Scientist: The target is the transcriptional modulator of MazE/toxin, MazF, from the Patescibacteria group: MFYKIILIDFAFAESNNSKLRPALTLTKPSKQFGDLIVAAITSNILRKPQPGDVRIEKDDQDFVKTGLKTSSIIRLNKLVTIHVSRVKNELGVLPQKYHMNIHKGIKAVLSLS

The starting nanobody, numbered sequentially along its chain, is: QVKLEESGGGSVQAGGSLRLSCAASGHIGRISEVGWFRQVPGKEREGVARINNVFKYIWYADSVRDRFTISQDNAKNTVYLQMNSLKLEDTAIYYCTLDIVRMGGEYTYYYVWGQGTQVTVSS

Co-folded model of the target and the binder:
């Protein structure tokens, strides 16, 4: 299991210079189709809390490992399947201390026991 | 600012081979993906082969799978396309492409395209 923080193209934009957004990888790309599952990441930390939100604070000792610019929320209720061609860069990795929170959040959002 | 120069095109008989090269020069930033597209005049461009550098994922169009091989030499900033067992339908203008990430205040990306090189396959 390998939680990368990546920059992706959520390509509904038609501009030549598309903005990239951070996401957390939940799978590797499948060999046959190149698809992977990611969770959206937002820097809007003032939003109303939702089930499956995992906060990452800029003041966290391990924050630099993420490659994120500021405090962020991993939105585990916003999972998206994307093709690997929409993955444009790797920013970093999710520190180990958050891995259980991801596991619990996914179980809660998907109604698993 | 980034320039791509393709080479290695030309005419070849069906069943033959060609090797295309694409050399990148200039202020080359972070390259997220490299690839080859082709276009028959009057038709839409189609992807031929791509390498995603974040995952080292290689993709080929079904029409060229097992006949073409994409590779890259990061030390030389060069992308290659080895084309074997060429068919008449492989006749096209071949373009190399790079996806380049811009790591400024906002993270963006853009494509760079070469000028193209003609590949002509005859019977």
């Amino acid at each position: 299991m390998f939680y990368k923080i990546i920059l992706i193209d959520f390509a509904f934009a038609e501009s030549n210079n598309s903005k990239l957004r951070p996401a957390l990888t939940l799978t590797k790309p499948s060999k046959q189709f190149g698809d992977l599952i990611v969770a959206a990441i937002t820097s809007n930390i003032l939003r109303k809390p939702q089930p499956g939100d995992v906060r990452i604070e800029k003041d966290d000792q391990d924050f630099v490992k993420t490659g994120l610019k500021t405090s962020s929320i991993i939105r585990l209720n916003k999972l998206v399947t994307i093709h690997v061609s929409r993955v444009k860069n790797e920013l970093g990795v999710l520190p180990q201390k958050y891995h259980m929170n991801i596991h619990k959040g996914i179980k809660a959002v998907l109604s698993l026991s | 600012q980034v320039k791509l120069e393709e080479s290695g095109g030309g005419s070849v008989q069906a069943g033959g081979s060609l090797r295309l090269s694409c050399a990148a020069s200039g202020h080359i930033g972070r390259i997220s993906e490299v690839g080859w597209f082709r276009q028959v005049p009057g038709k839409e461009r189609e992807g031929v082969a791509r390498i995603n550098n974040v995952f080292k994922y290689i993709w080929y169009a079904d029409s060229v799978r097992d006949r073409f091989t994409i590779s890259q030499d990061n030390a030389k900033n060069t992308v290659y396309l080895q084309m074997n067992s060429l068919k008449l339908e492989d006749t096209a203008i071949y373009y190399c492409t790079l996806d380049i990430v811009r790591m400024g205040g906002e993270y963006t990306y853009y494509y760079v395209w070469g000028q193209g090189t003609q590949v002509t396959v005859s019977s």

Colleague: All structures and outcomes here are computed predictions, with no binding measurements behind them.

Scientist: What does S32T+E33S+Y109P do? Binder Ser32 touches target Lys88, and Glu33 touches target Ser85. Binder Tyr109 lies against target Asp9, Ser18, Leu20 and Lys88, hydrogen-bonding to Asp9 and pairing backbones with Ser18.

Colleague: It is predicted to impair binding severely, and no reliable complex emerges. Proline lacks both the aromatic ring and a backbone NH, which may contribute.

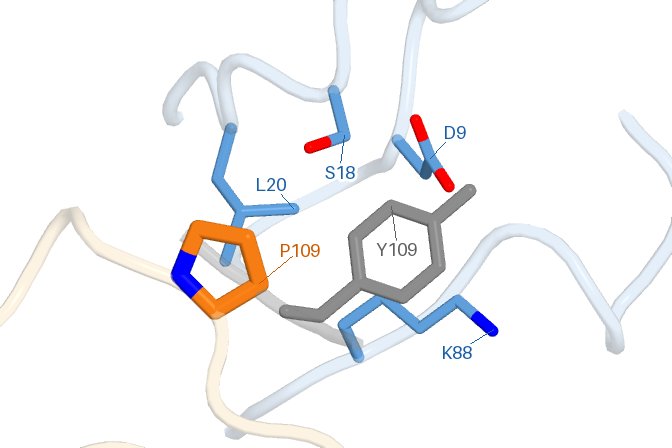
Y109P is shown near target Asp9, Ser18, Leu20 and Lys88, with the old side chain gray, the new one orange and target residues blue. Only one of the repeated predictions is pictured each time, with dashes for its possible hydrogen bonds; some don't hold up in repeat predictions, and the text doesn't count them.

Scientist: And V54A+Y109W+Y110A? Besides Tyr109, this replaces Val54, which rests on target Val87 and Asn89, and Tyr110, which has no consistent partner.

Colleague: That scores far below the starting design, with no settled placement. Tryptophan may fit poorly beside target Asp9, or the alanines may remove useful support.

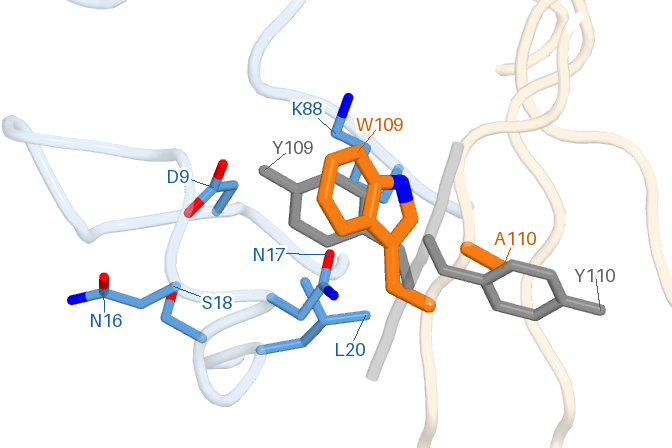
Y109W+Y110A is shown with target Asp9, Asn16, Asn17, Ser18, Leu20 and Lys88.

Scientist: What about V54R+V101E+Y107Q? Binder Val101 contacts target Leu20, Lys88 and Asn89. Binder Tyr107 contacts target Leu7, Leu20, Lys69 and Leu91, and pairs backbones with Leu20.

Colleague: Predicted binding is much weaker than at the start, and the docking is uncertain. Polar and charged replacements probably suit these partly hydrophobic surfaces badly.

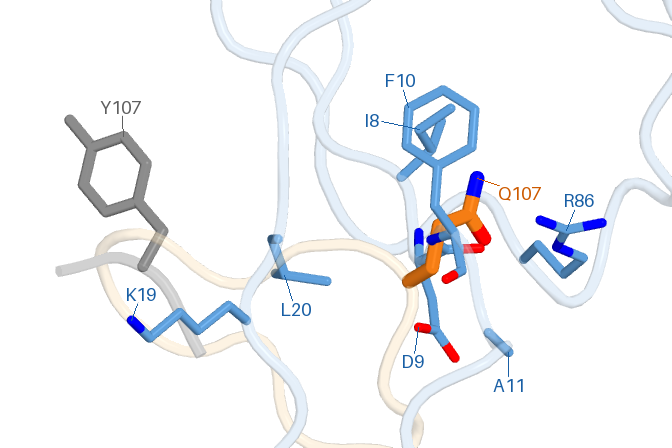
Y107Q is overlaid on the earlier pose, with target Asp9, Lys19 and Leu20 among the residues drawn.

Scientist: How does E33L+G104R fare? Binder Glu33 sits against target Ser85, while Gly104 only grazes target Lys69.

Colleague: It is predicted to improve binding and becomes the best design so far. Leu33 keeps the Ser85 contact, and Arg104 finds no lasting partner. Binder Ser32 and Tyr57 gain hydrogen bonds to the backbones of target Lys88 and Ser30, respectively, and binder Trp59 meets target His83. Leucine may help its neighbours settle, though the two substitutions cannot be separated.

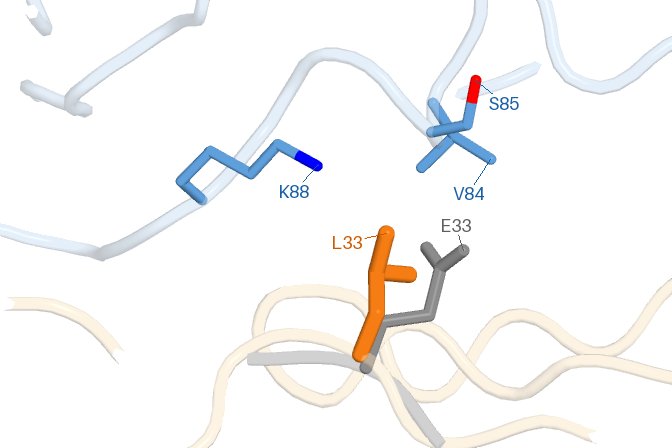
E33L is shown beside target Val84, Ser85 and Lys88.

Scientist: Building on that, what does S32N+N52L+Y107R give? Binder Asn52 touches target Val84 and hydrogen-bonds to the backbones of Val84 and Val87. Ser32 holds target Lys88, and Tyr107 lies on target Leu7 and Lys69.

Colleague: It ranks far lower, without a dependable binding mode. Leucine cannot make asparagine's side-chain hydrogen bonds, and arginine may be repelled by target Lys69.

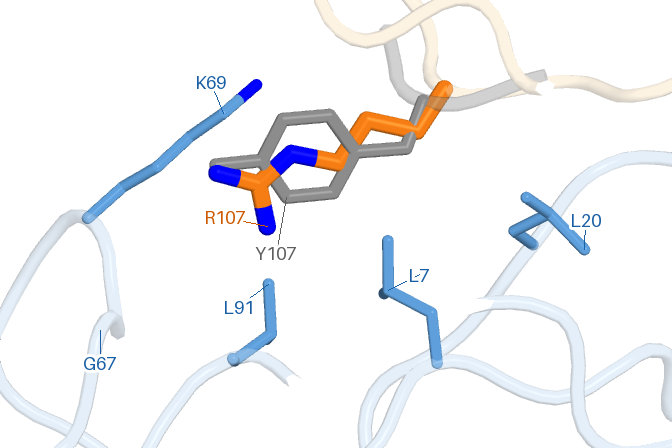
Y107R is shown with target Leu7, Leu20, Lys69 and Leu91.

Scientist: And N52M+F55A? Alongside Asn52, binder Phe55 nestles among target Phe2, Lys4, Pro29, Leu36, Val84 and Val87.

Colleague: The pair is predicted to be very damaging, leaving the nanobody's position unresolved. CDR2 probably loses both its bonds to the target backbone and much hydrophobic packing.

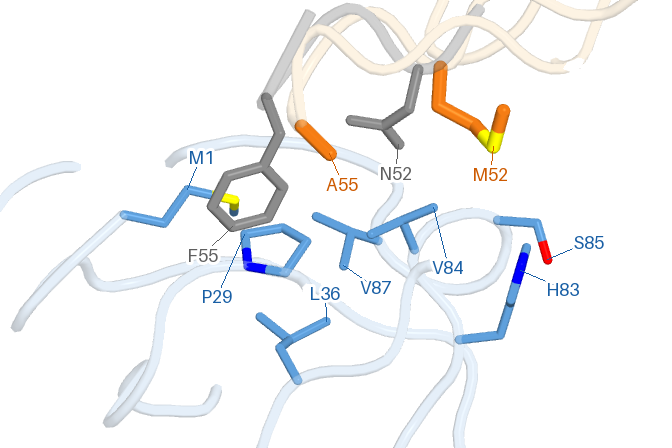
N52M+F55A is shown with target Pro29, Leu36, Val84 and Val87.

Scientist: What of N52D+V54D+Y107F? The first two positions touch the target between Val84 and Asn89, and Tyr107 rests on target Leu7 and Lys69.

Colleague: This variant scores far below the best design so far and has no trustworthy pose. Aspartates facing valines and backbone carbonyls could explain that, so phenylalanine's own effect stays unknown.

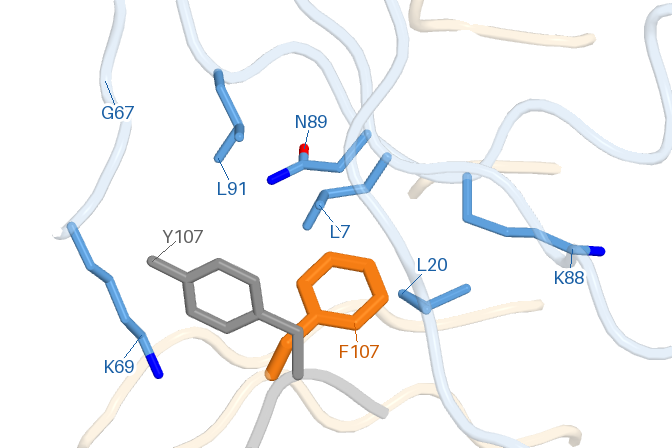
Y107F is overlaid on the earlier pose near target Leu7, Leu20, Lys69 and Leu91.

Scientist: F55Y+Y107H swaps the rings that face target Leu36 and Leu7, respectively. What happens?

Colleague: Predicted binding is much weaker, with no clear arrangement of the complex. Aromatic character alone seems insufficient: the added hydroxyl may crowd its site, or histidine may be too small and polar.

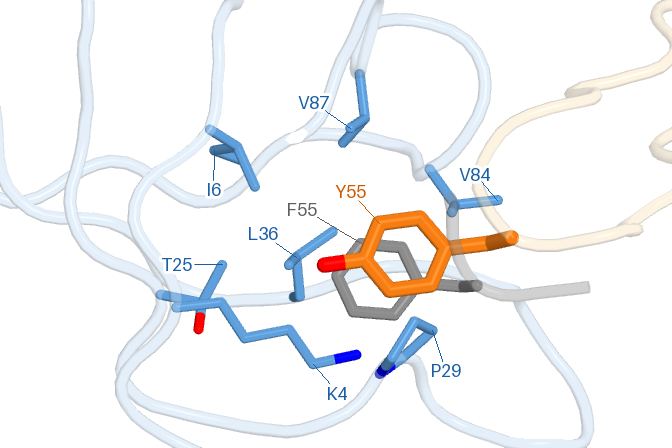
F55Y is shown among target Lys4, Pro29, Leu36, Val84 and Val87.

Scientist: How about S32G+M103L+Y111T? Binder Ser32 bonds to target Lys88's backbone, Met103 touches target Leu7, and Tyr111 makes no regular contact.

Colleague: It ranks higher, and all three substitutions carry forward. Gly32 just brushes target Lys88, Thr111 grazes target Asn16, and Leu103's backbone hydrogen-bonds to target Lys69. Binder Val54 and Tyr107 reach target Glu90 and Pro22, respectively, while Tyr57 loses its bond to target Ser30 and Thr108 leaves target Ser18. These mixed changes don't clearly explain the gain.

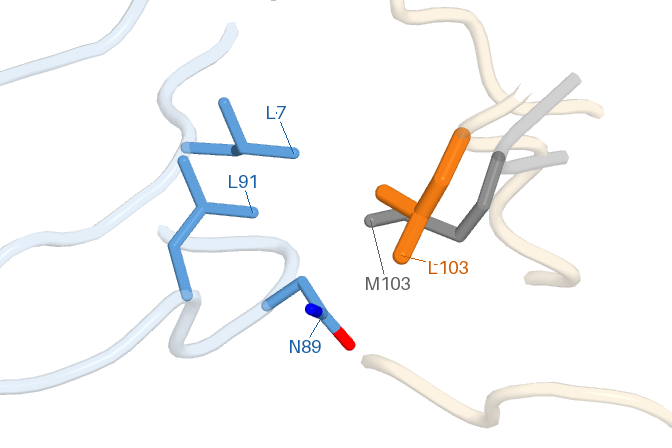
M103L is shown with target Leu7, Asn89 and Leu91.

Scientist: From there, what does F55T+Y109N do? Binder Phe55 covers the patch around target Leu36, and Tyr109 spans target Asp9, Ser18, Leu20 and Lys88.

Colleague: It is predicted to impair binding greatly, and the binder cannot be placed reliably. Small polar side chains probably leave both patches underfilled.

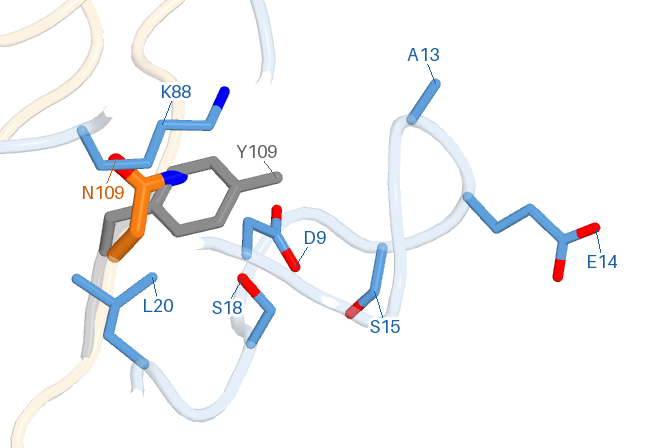
Y109N is shown near target Asp9, Ser18, Leu20 and Lys88.

Scientist: And F55T+Y107E+Y110H? Besides Phe55, this changes Tyr107, now on target Leu7, Leu20, Pro22, Lys69 and Leu91, and Tyr110, which skims target Asn16 and Asn17.

Colleague: It ranks far lower and yields no convincing complex. Removing two rings from largely hydrophobic sites is a likely cause.

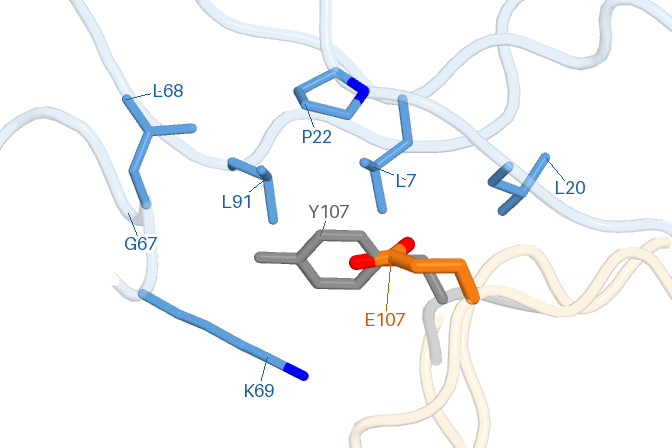
Y107E is overlaid on the earlier pose among target Leu7, Leu20, Pro22, Lys69 and Leu91.

Scientist: What about F55G+L103Y+E106L? Binder Phe55 occupies its hydrophobic patch, Leu103's backbone bonds to target Lys69, and Glu106 forms a salt bridge with target Lys19.

Colleague: Predicted binding is far weaker. Gly55 has no stable contact, Tyr103 leans on target Lys69, and Leu106 touches target Lys19 without pairing charges. Binder Asn52 loses target Val84, and Leu33 shifts from target Ser85 to Lys88. Binder Ile31 gains a backbone bond to target Asn89, but binder Arg50 nears the similarly charged target Lys88. Losing the ring and salt bridge may let the interface slip.

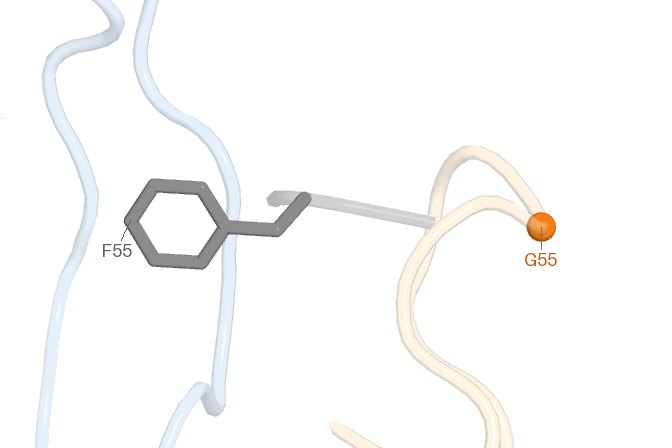
F55G is shown with the old binder overlaid on the new pose and no target residue close enough to draw.

Scientist: How does I31L+N52I+L103T compare? Binder Ile31 lightly touches target Lys88 and Asn89, Asn52 bonds to target Val84 and Val87, and Leu103 to target Lys69.

Colleague: It scores far below the best design so far. Thr103 keeps the backbone bond, but Leu31 has no persistent contact, and Ile52 touches target Val84 without hydrogen bonding. Binder Trp59 also loses target His83, Val84 and Ser85. Asparagine's bonds may be what seats this region.

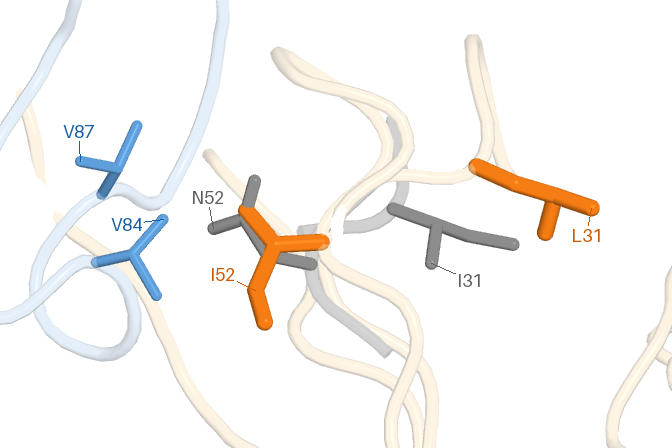
I31L+N52I is shown with target Val84 and Val87.

Scientist: And N53Q+Y57F+D99E? Binder Asn53 has no regular partner, and Asp99 forms a salt bridge with target Lys88. Tyr57 lies on target Pro29, Lys31, Gly34 and Val84, hydrogen-bonding to the Lys31 and Gly34 backbones.

Colleague: That is predicted to be advantageous, making it the best design so far. Gln53 stays unengaged, and Phe57 keeps the packing without the hydrogen bonds. Glu99 retains the salt bridge and adds packing against target Lys88, while binder Ile31 gains a backbone bond to target Asn89. The longer acid may fit better, though no variant isolates it.

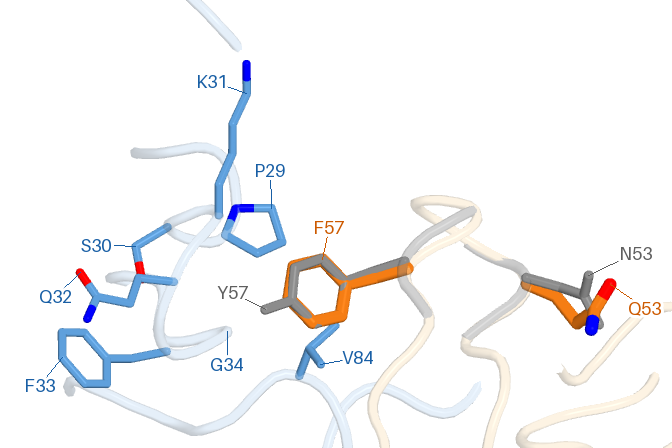
N53Q+Y57F is shown with target Pro29, Lys31, Gly34 and Val84.

Scientist: What does F57R+E99G do, replacing that ring beside target Pro29 and the acid paired with target Lys88?

Colleague: It ranks much lower. Arg57 bonds to the backbones of target Ser30 and Lys31 but rests only against Lys31, and Gly99 disengages. Binder Phe55 loses target Lys4, and Tyr109 loses target Asp9. New hydrogen bonds apparently cannot replace the lost packing and charge pair.

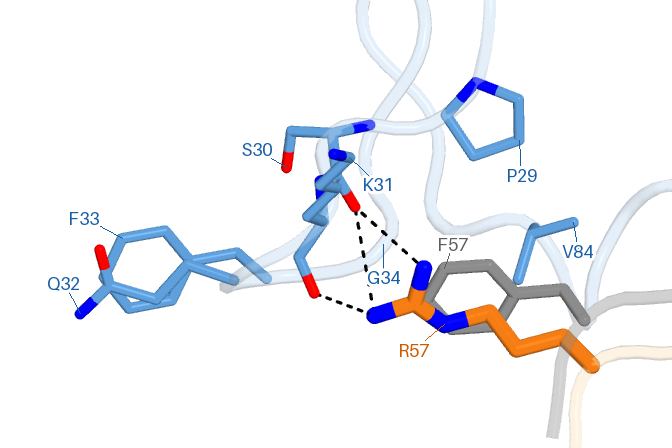
F57R is shown near target Pro29, Ser30, Lys31, Gly34 and Val84.

Scientist: What about L103D+E106Y+Y107D? Binder Leu103 contacts target Lys69 and Leu91, Glu106 pairs with target Lys19, and Tyr107 covers the patch around target Leu20.

Colleague: It is predicted to be strongly damaging. Asp103 loses its contacts, and Tyr106 only skims the target. Asp107 keeps the backbone pairing and forms salt bridges with target Lys19 and Lys69, but the ring's packing is gone. Binder Ile31, Leu33 and Val101 also lose contacts. Salt bridges seem a poor exchange for covering those leucines.

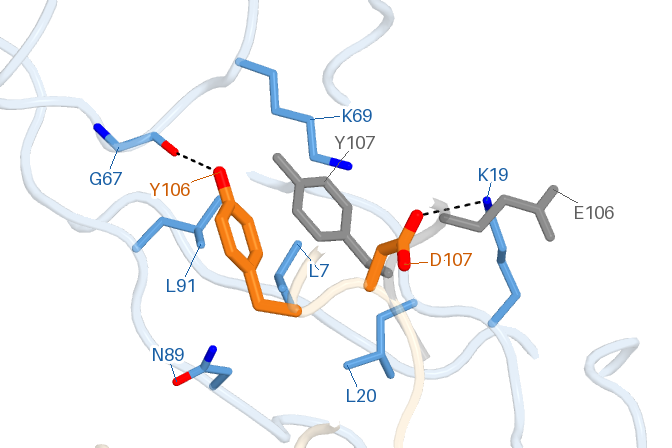
E106Y+Y107D is shown with target Leu7, Lys19, Leu20, Lys69 and Leu91.

Scientist: Which design is best overall?

Colleague: The one combining E33L+G104R, S32G+M103L+Y111T and N53Q+Y57F+D99E. It scores far above the start and has a confidently predicted interface: QVKLEESGGGSVQAGGSLRLSCAASGHIGRIGLVGWFRQVPGKEREGVARINQVFKFIWYADSVRDRFTISQDNAKNTVYLQMNSLKLEDTAIYYCTLEIVRLRGEYTYYTVWGQGTQVTVSS

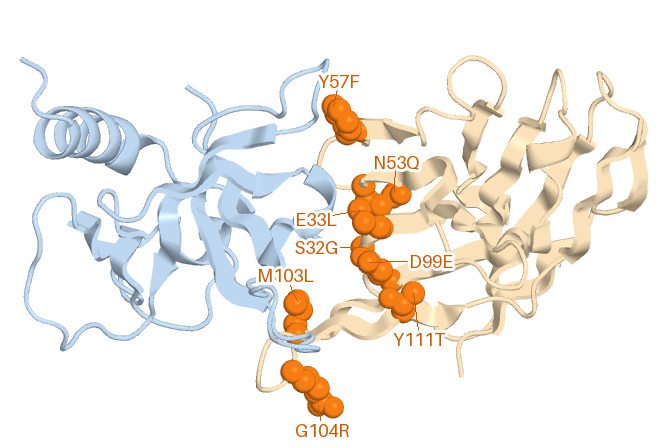
The final complex shows the target in pale blue, the binder in pale orange and side chains differing from the start as orange spheres.

Scientist: So what does this target want from a binder?

Colleague: The predictions favor three aromatic anchors: Phe55 against target Pro29, Leu36, Val84 and Val87; Tyr107 against target Leu7, Leu20, Pro22 and Leu91; and Tyr109 bonded to target Asp9 and Ser18. They also favor Asn52 for bonding to the target backbone, valines at binder positions 54 and 101, and acids at 99 and 106 facing target Lys88 and Lys19. Binder position 57 suits a ring, apparently without needing a hydroxyl, and there is room for change at 32, 33, 53, 103, 104 and 111.

They disfavor shrinking the anchors, placing charges on the hydrophobic patches, replacing Asn52 and removing the salt bridges. Because every variant combines substitutions, each single-position preference remains an inference.